# A nanobody against a Chlorobium C40 peptidase

A leucine, the second of an adjacent pair in a target loop, lay at the centre of this site, where the starting nanobody met it with CDR2, CDR3 and framework residues. The target was a C40 family peptidase from Chlorobium, possibly a single domain of it. All structures and binding effects described here came from computational prediction, not from experiment.

Target sequence: MAAVLPVKVSGQSMERLFTAVRERLGTAYRWGGTALDGFDCSGFVQYLYEDSFQLLMPRTSSDMATLGEVVPRKQLKPGDLVFFSNGGKTIDHVGVYMGENSFAHVSTSRGVRVDRLDSRYFDKRYACAARIIKRK

Starting nanobody: QVKLQESGGGLVQPGGSLRLSCASSVPISSFFATGWYRQAPGKQRELVAGIYNTGVTTYADSVKGRFTISRDDAKNTVFLQMNSLTTEDTAVYYCNAQNIDDDDQIPYWGQGTQVTVSS

This is the structural model for those sequences.
């Protein structure tokens, strides 16, 4: 039983990812949201991956976590998915690693934003990471 | 050249069922994902369901619980079982496959099959 092999993407596709994140900063959180008028956490990842790589992503963070190759935290690269558990064993939050120990996600109170993995809040909640794309 | 051929569309009454097939000229396992999109007149094409080469599936909220996507690797075919159909499901259904090869290739599309739900 093999994980999905990472999809090879160009530097231009990675620039689309960074641009999409910048353009969406501050977009409001909306439960069940997958569109530009509001996102939930997995809806934002779906948007970024469709916009940047033309890739279909599963609707839920739990399904995303099982899709790609498991990535050790020390080996994160931009585009990798990072997953969090809010005090439980179940993954309930996802973001996209941007490099420099930072990730893009949707905060329920602040909308789309970039936060640091090593902040007290997210470091404590960090669960795992998965790789769907890699630079060619 | 990858080719996708849809079949199984047709006319059906509300509450009925249809099963769509998408035959691939190459192994389904060679794709990142295979899925179904639909487009009703005057509307944008929308995702209906997808299945990944790991077996993970995803569904649009509007079809969840009524539609089931599956695949048969020996037949190079992906299926969409559609139950409890309503007039809102009337559309052309397109098979789509997403490659894992280099060079940011665009997805492959079938020609589409018409599904019409009417009383």

Residues are numbered sequentially along each chain, without an antibody numbering scheme. Every mutation was made in the binder, and each trial was built on and compared with the running best.

## CDR3 and the leucine pair

Trial 1 made Q105L in CDR3, where the glutamine had no consistent contact with the target. Predicted binding improved greatly, and the variant became the running best. L105 packed against target V7 and L55, probably because a nonpolar side chain suited these aliphatic neighbours better than an amide. The pose also shifted: binder D103 gained a backbone hydrogen bond with target K8 and framework Q44 reached target L36, while binder F32 left target V7, L55 and I132.

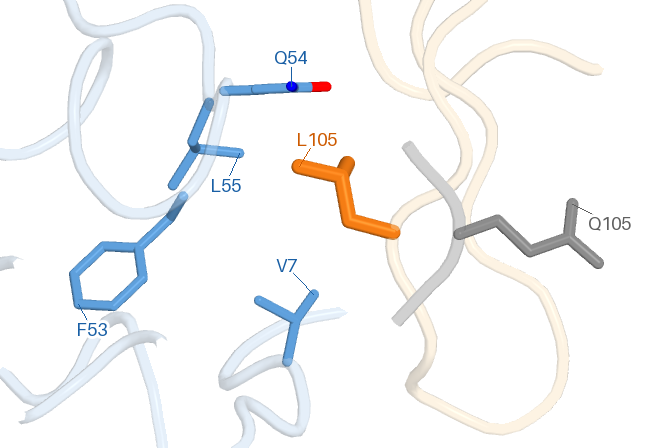
Q105L near target V7, F53, Q54 and L55, with the old binder laid onto the new pose, the old side chain gray, the new one orange and target residues blue. Dashes in these pictures mark polar contacts in a single prediction; only those that persist from model to model count as bonds in the text.

## CDR1, CDR2 and the target's N-terminus

Trial 2 combined F32S/Y52P. In CDR1, F32 had rested on target M1, V4 and L5. In CDR2, Y52 had touched target M1, L56 and P58 and hydrogen-bonded to the L56 backbone. The pair was predicted to destabilize the complex severely and was dropped. The variant could not be placed reliably on the target. Removing two aromatic rings plausibly cost much nonpolar packing, and proline may have distorted CDR2, but the effects could not be separated.

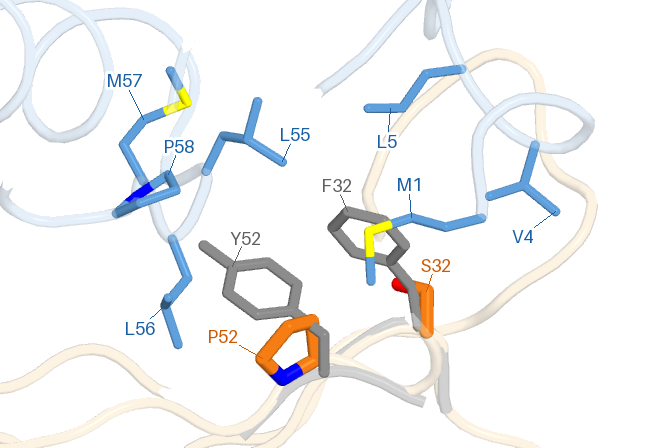
F32S/Y52P laid onto the earlier design's pose, near target M1, V4, L5 and L55 to P58.

Trial 3 introduced N53R in CDR2, replacing an asparagine that only grazed target M1. Predicted binding was reduced, so N53 stayed. The arginine found no lasting partner, and two contacts elsewhere disappeared: the hydrogen bond from binder Q44 to target L36, and the packing of binder P107 on target Q54. A long, positive side chain may have had little to gain beside the target's mostly nonpolar N-terminus.

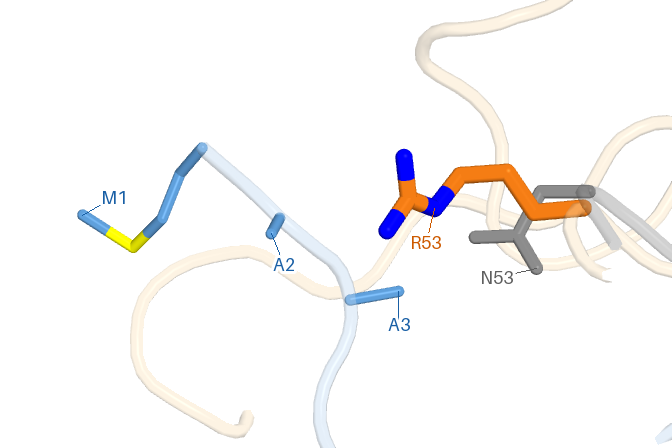
N53R beside target M1, A2 and A3.

Trial 4, Y52F, removed the hydroxyl from the tyrosine that touched target M1, L56 and P58 and bonded to the L56 backbone. This was predicted to stabilize the complex and was carried forward. F52 lay against target L56, M57 and P58 without the hydrogen bond. Binder F32 regained target L55, and binder V56 reached D63. Binder T58 traded packing on P58 for a hydrogen bond to Q46, while binder Q44 left L36. The ring may have settled better on this nonpolar stretch with no hydroxyl to accommodate.

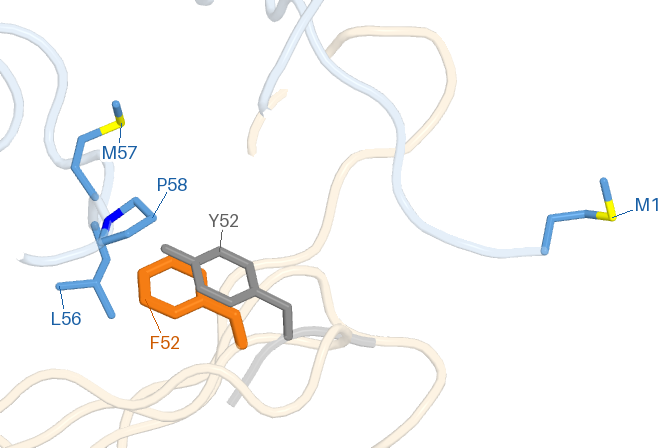
Y52F with target M1, L56, M57 and P58.

In trial 5, F32K replaced the CDR1 ring that now rested on target L5 and L55. A large reduction in predicted binding followed, and F32 was retained. The lysine held no stable contact. Two leucines offer nothing to compensate a charge, so the likely cost was hydrophobic packing lost with nothing in return.

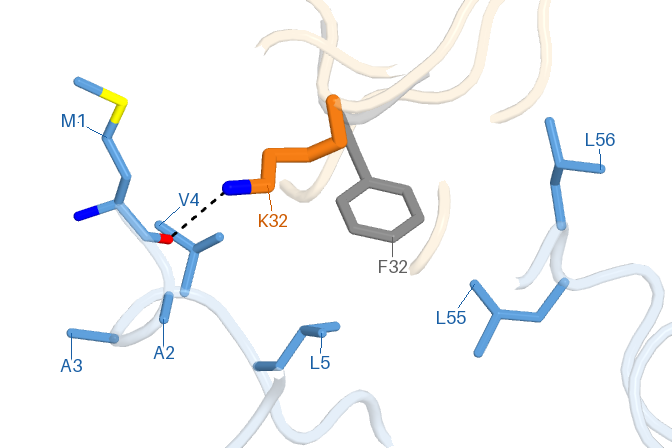
F32K near target M1 to L5, L55 and L56.

## CDR3 along the K8 strand

Trial 6 paired D103N/L105I. D103 had shared a backbone hydrogen bond with target K8, packed on K8 and K134, and formed a salt bridge with K134. L105 had packed on target L55. Predicted binding was sharply reduced, and neither mutation was kept. N103 preserved the K8 contacts and bonded to the target P6 backbone but lost K134, while I105 touched target V7 and L55. The missing salt bridge or isoleucine's branching close to the backbone could have mattered, though this trial could not distinguish them.

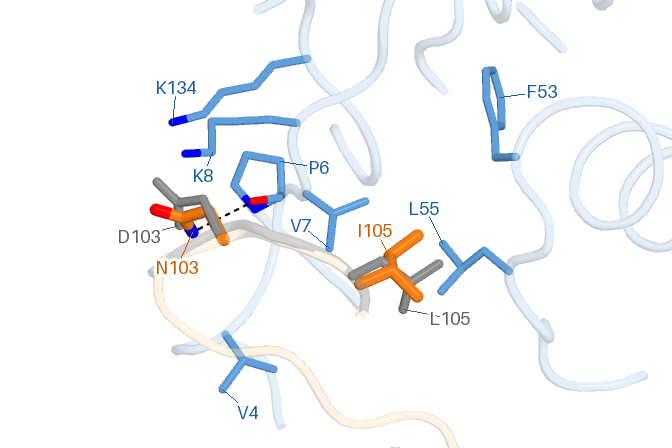
D103N/L105I among target V4, P6, V7, K8, F53, L55 and K134.

## The rim of the interface

Trial 7 made F31L in CDR1, where the phenylalanine only brushed target A3. Predicted binding was essentially unchanged, and the running best stood. The leucine was just as marginal, suggesting that this position contributed little. A distant salt bridge between binder D61 and target R30 disappeared without evident cost.

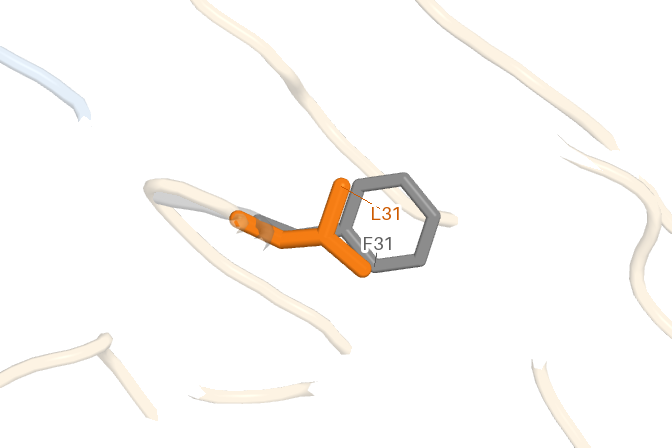
F31L, with no target residue near enough to be drawn.

Trial 8 enlarged a CDR2 side chain through V56F, the valine having packed on target D63. The mutation left predicted binding about level and was not adopted. F56 reached target P58 as well as D63. The position apparently had room for a ring, but the additional contact brought no clear benefit.

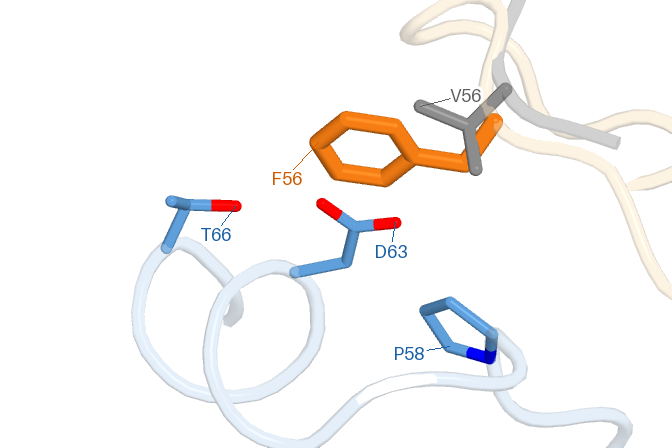
V56F near target P58, D63 and T66.

## The acidic tip of CDR3

In trial 9, D104E lengthened an acid that formed a salt bridge with target K8. No appreciable change in binding was predicted, so D104 remained. The glutamate only skimmed target V7, K8 and K136. Keeping a negative charge near the lysines may have been enough, or the bridge may have been worth little.

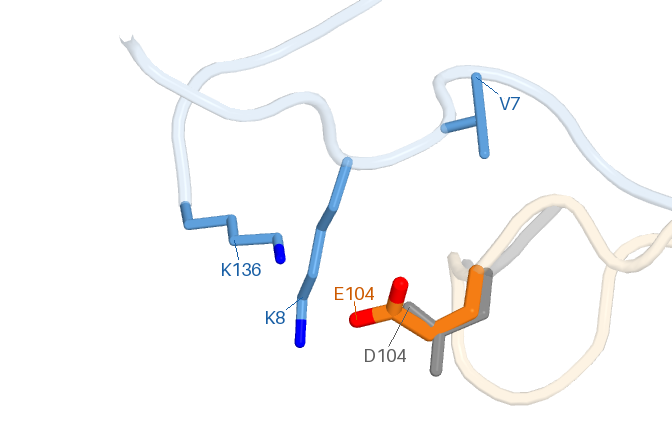
D104E beside target V7, K8 and K136.

Trial 10 tested D103M, replacing the aspartate that bonded to the target K8 backbone, packed on K8 and K134, and paired with the K134 charge. Predicted binding held steady, and the running best was unchanged. Methionine kept the backbone bond and the packing against both lysines. The salt bridge therefore looked dispensable, at least with this replacement. That cast some suspicion on L105I in trial 6, although neither mutation in that pair was tested alone.

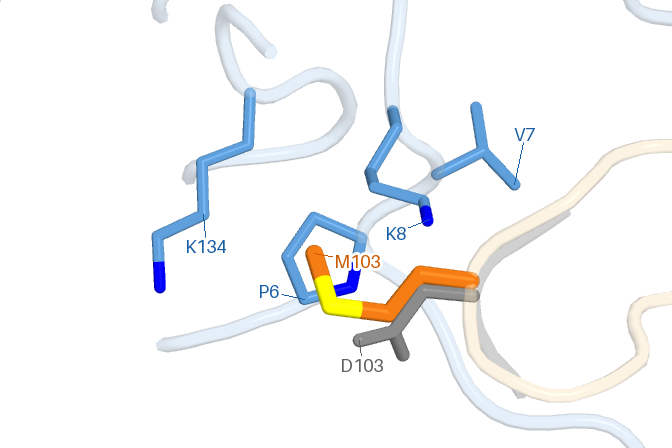
D103M with target P6, V7, K8 and K134.

## Around the target's N-terminal segment

Trial 11 combined F32I/I100E. F32 had packed on target L5 and L55, and I100 in CDR3 had covered target A3, V4, L5 and V7. The combination was predicted to destabilize the complex and was set aside. I32 took up those same four N-terminal residues, while E100 made only glancing contact with V4 and V7. Binder S29, A33 and F52 gained contacts, but binder V56 lost target D63, and binder T58 lost Q46 and L56. A carboxylate probably suited this nonpolar segment poorly, yet losing the ring at position 32 may also have contributed.

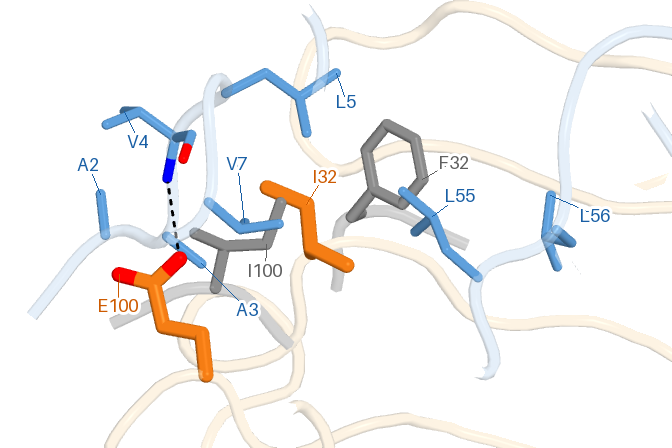
F32I/I100E near target A2 to L5, V7, L55 and L56.

Trial 12 made N53Q/V56I in CDR2. N53 had scarcely reached target A3, and V56 had packed on target D63. Predicted binding improved, and both mutations entered the running best. Q53 hydrogen-bonded to the backbone of target M1 and A3 and packed on A2 and A3. I56 kept the D63 contact, and the salt bridge from binder D61 to target R30 was lost. Glutamine may have combined reach that asparagine lacked with a neutrality that arginine lacked, but its share could not be separated from that of V56I.

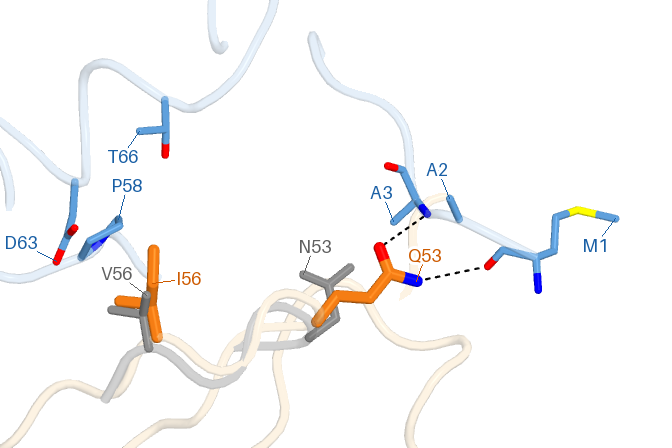
N53Q/V56I with target M1, A2, A3, P58, D63 and T66.

## The loop from Q54 to P58

Trial 13, F52Y, restored the hydroxyl to the ring lying on target L56, M57 and P58. Predicted binding fell steeply, so F52 stayed. The tyrosine kept that packing and added hydrogen bonds to the L56 and M57 backbone. Binder T58 gained contacts with target P58 and R59, while binder Q53 lost its packing on A3. These contacts did not explain so large a drop, though its direction agreed with trial 4. Burying the hydroxyl may have cost more than its bonds returned.

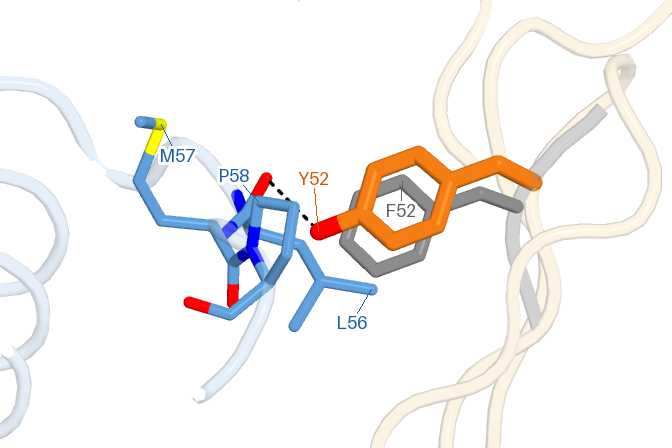
F52Y against target L56, M57 and P58.

Trial 14 introduced N99L at a CDR3 position with no persistent target contact. The complex was predicted to be about as stable as before, and N99 was kept. Leucine found no partner either, so its hydrophobicity presumably had nothing to act on.

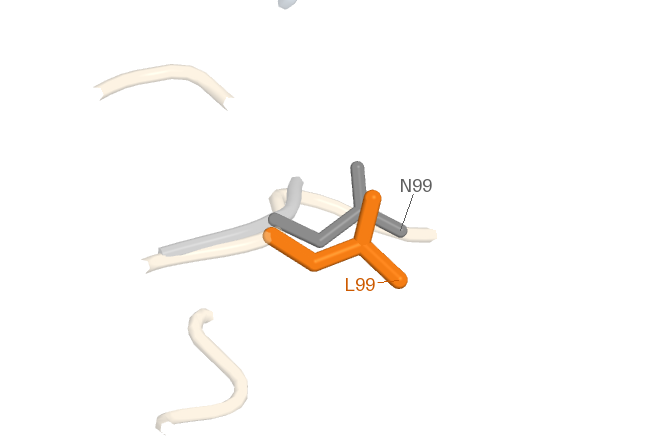
N99L, with no target residue within drawing range.

In trial 15, L105N replaced the leucine packed on target L55. The mutation was predicted to destabilize the complex strongly and was discarded. N105 still touched L55 and hydrogen-bonded to the target Q54 backbone. New contacts arose at binder F32, Q98 and D102, but binder F32 lost target A3, and binder Q53 lost its M1 bond and A2 packing. As with the original glutamine, an amide seemed a poor match for this nonpolar spot.

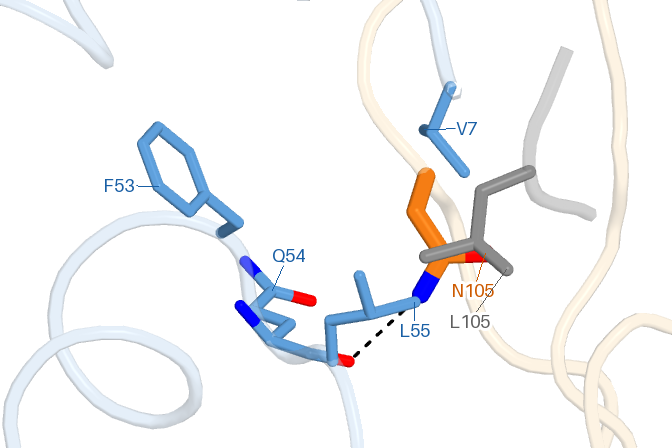
L105N near target V7, F53, Q54 and L55.

## The complex as a whole

The best design came from trial 12 and carried Y52F/N53Q/V56I/Q105L. Its predicted binding was greatly improved over the start, and its interface was modelled with confidence.

Final nanobody: QVKLQESGGGLVQPGGSLRLSCASSVPISSFFATGWYRQAPGKQRELVAGIFQTGITTYADSVKGRFTISRDDAKNTVFLQMNSLTTEDTAVYYCNAQNIDDDDLIPYWGQGTQVTVSS

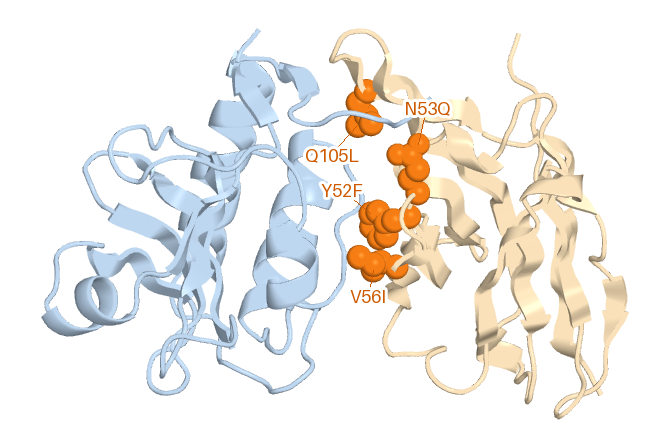
The whole final complex, with the target pale blue, the binder pale orange and side chains that differ from the start as orange spheres.

## What this target wants from a binder

The predictions favored nonpolar side chains over the target's N-terminal segment and its L55 to P58 loop. The clearest preferences were binder L105 on target L55, binder F52 on L56, M57 and P58, and binder F32 on A3, L5 and L55. Binder I100 covered target A3 to L5 and V7, though it was never changed alone. Q53 and I56 were favored as a pair, the glutamine bonding to the target's N-terminal backbone.

Around this core, binder L47 packed on target L56, and hydrogen bonds linked binder Y37 to E50, T58 to Q46, and Q98 to the Q54 and L56 backbone. None of these binder positions was varied. The CDR3 tip bonded to target K8 through its backbone, which every variant at position 103 preserved. Binder positions 31, 56, 99, 103 and 104 each tolerated a substitution without predicted gain.

The predictions disfavored an amide at binder position 105, tyrosine at 52, lysine at 32 and arginine at 53, as well as F32S/Y52P, D103N/L105I and F32I/I100E. In the modelled core, well-matched nonpolar packing appeared to matter more than extra hydrogen bonds.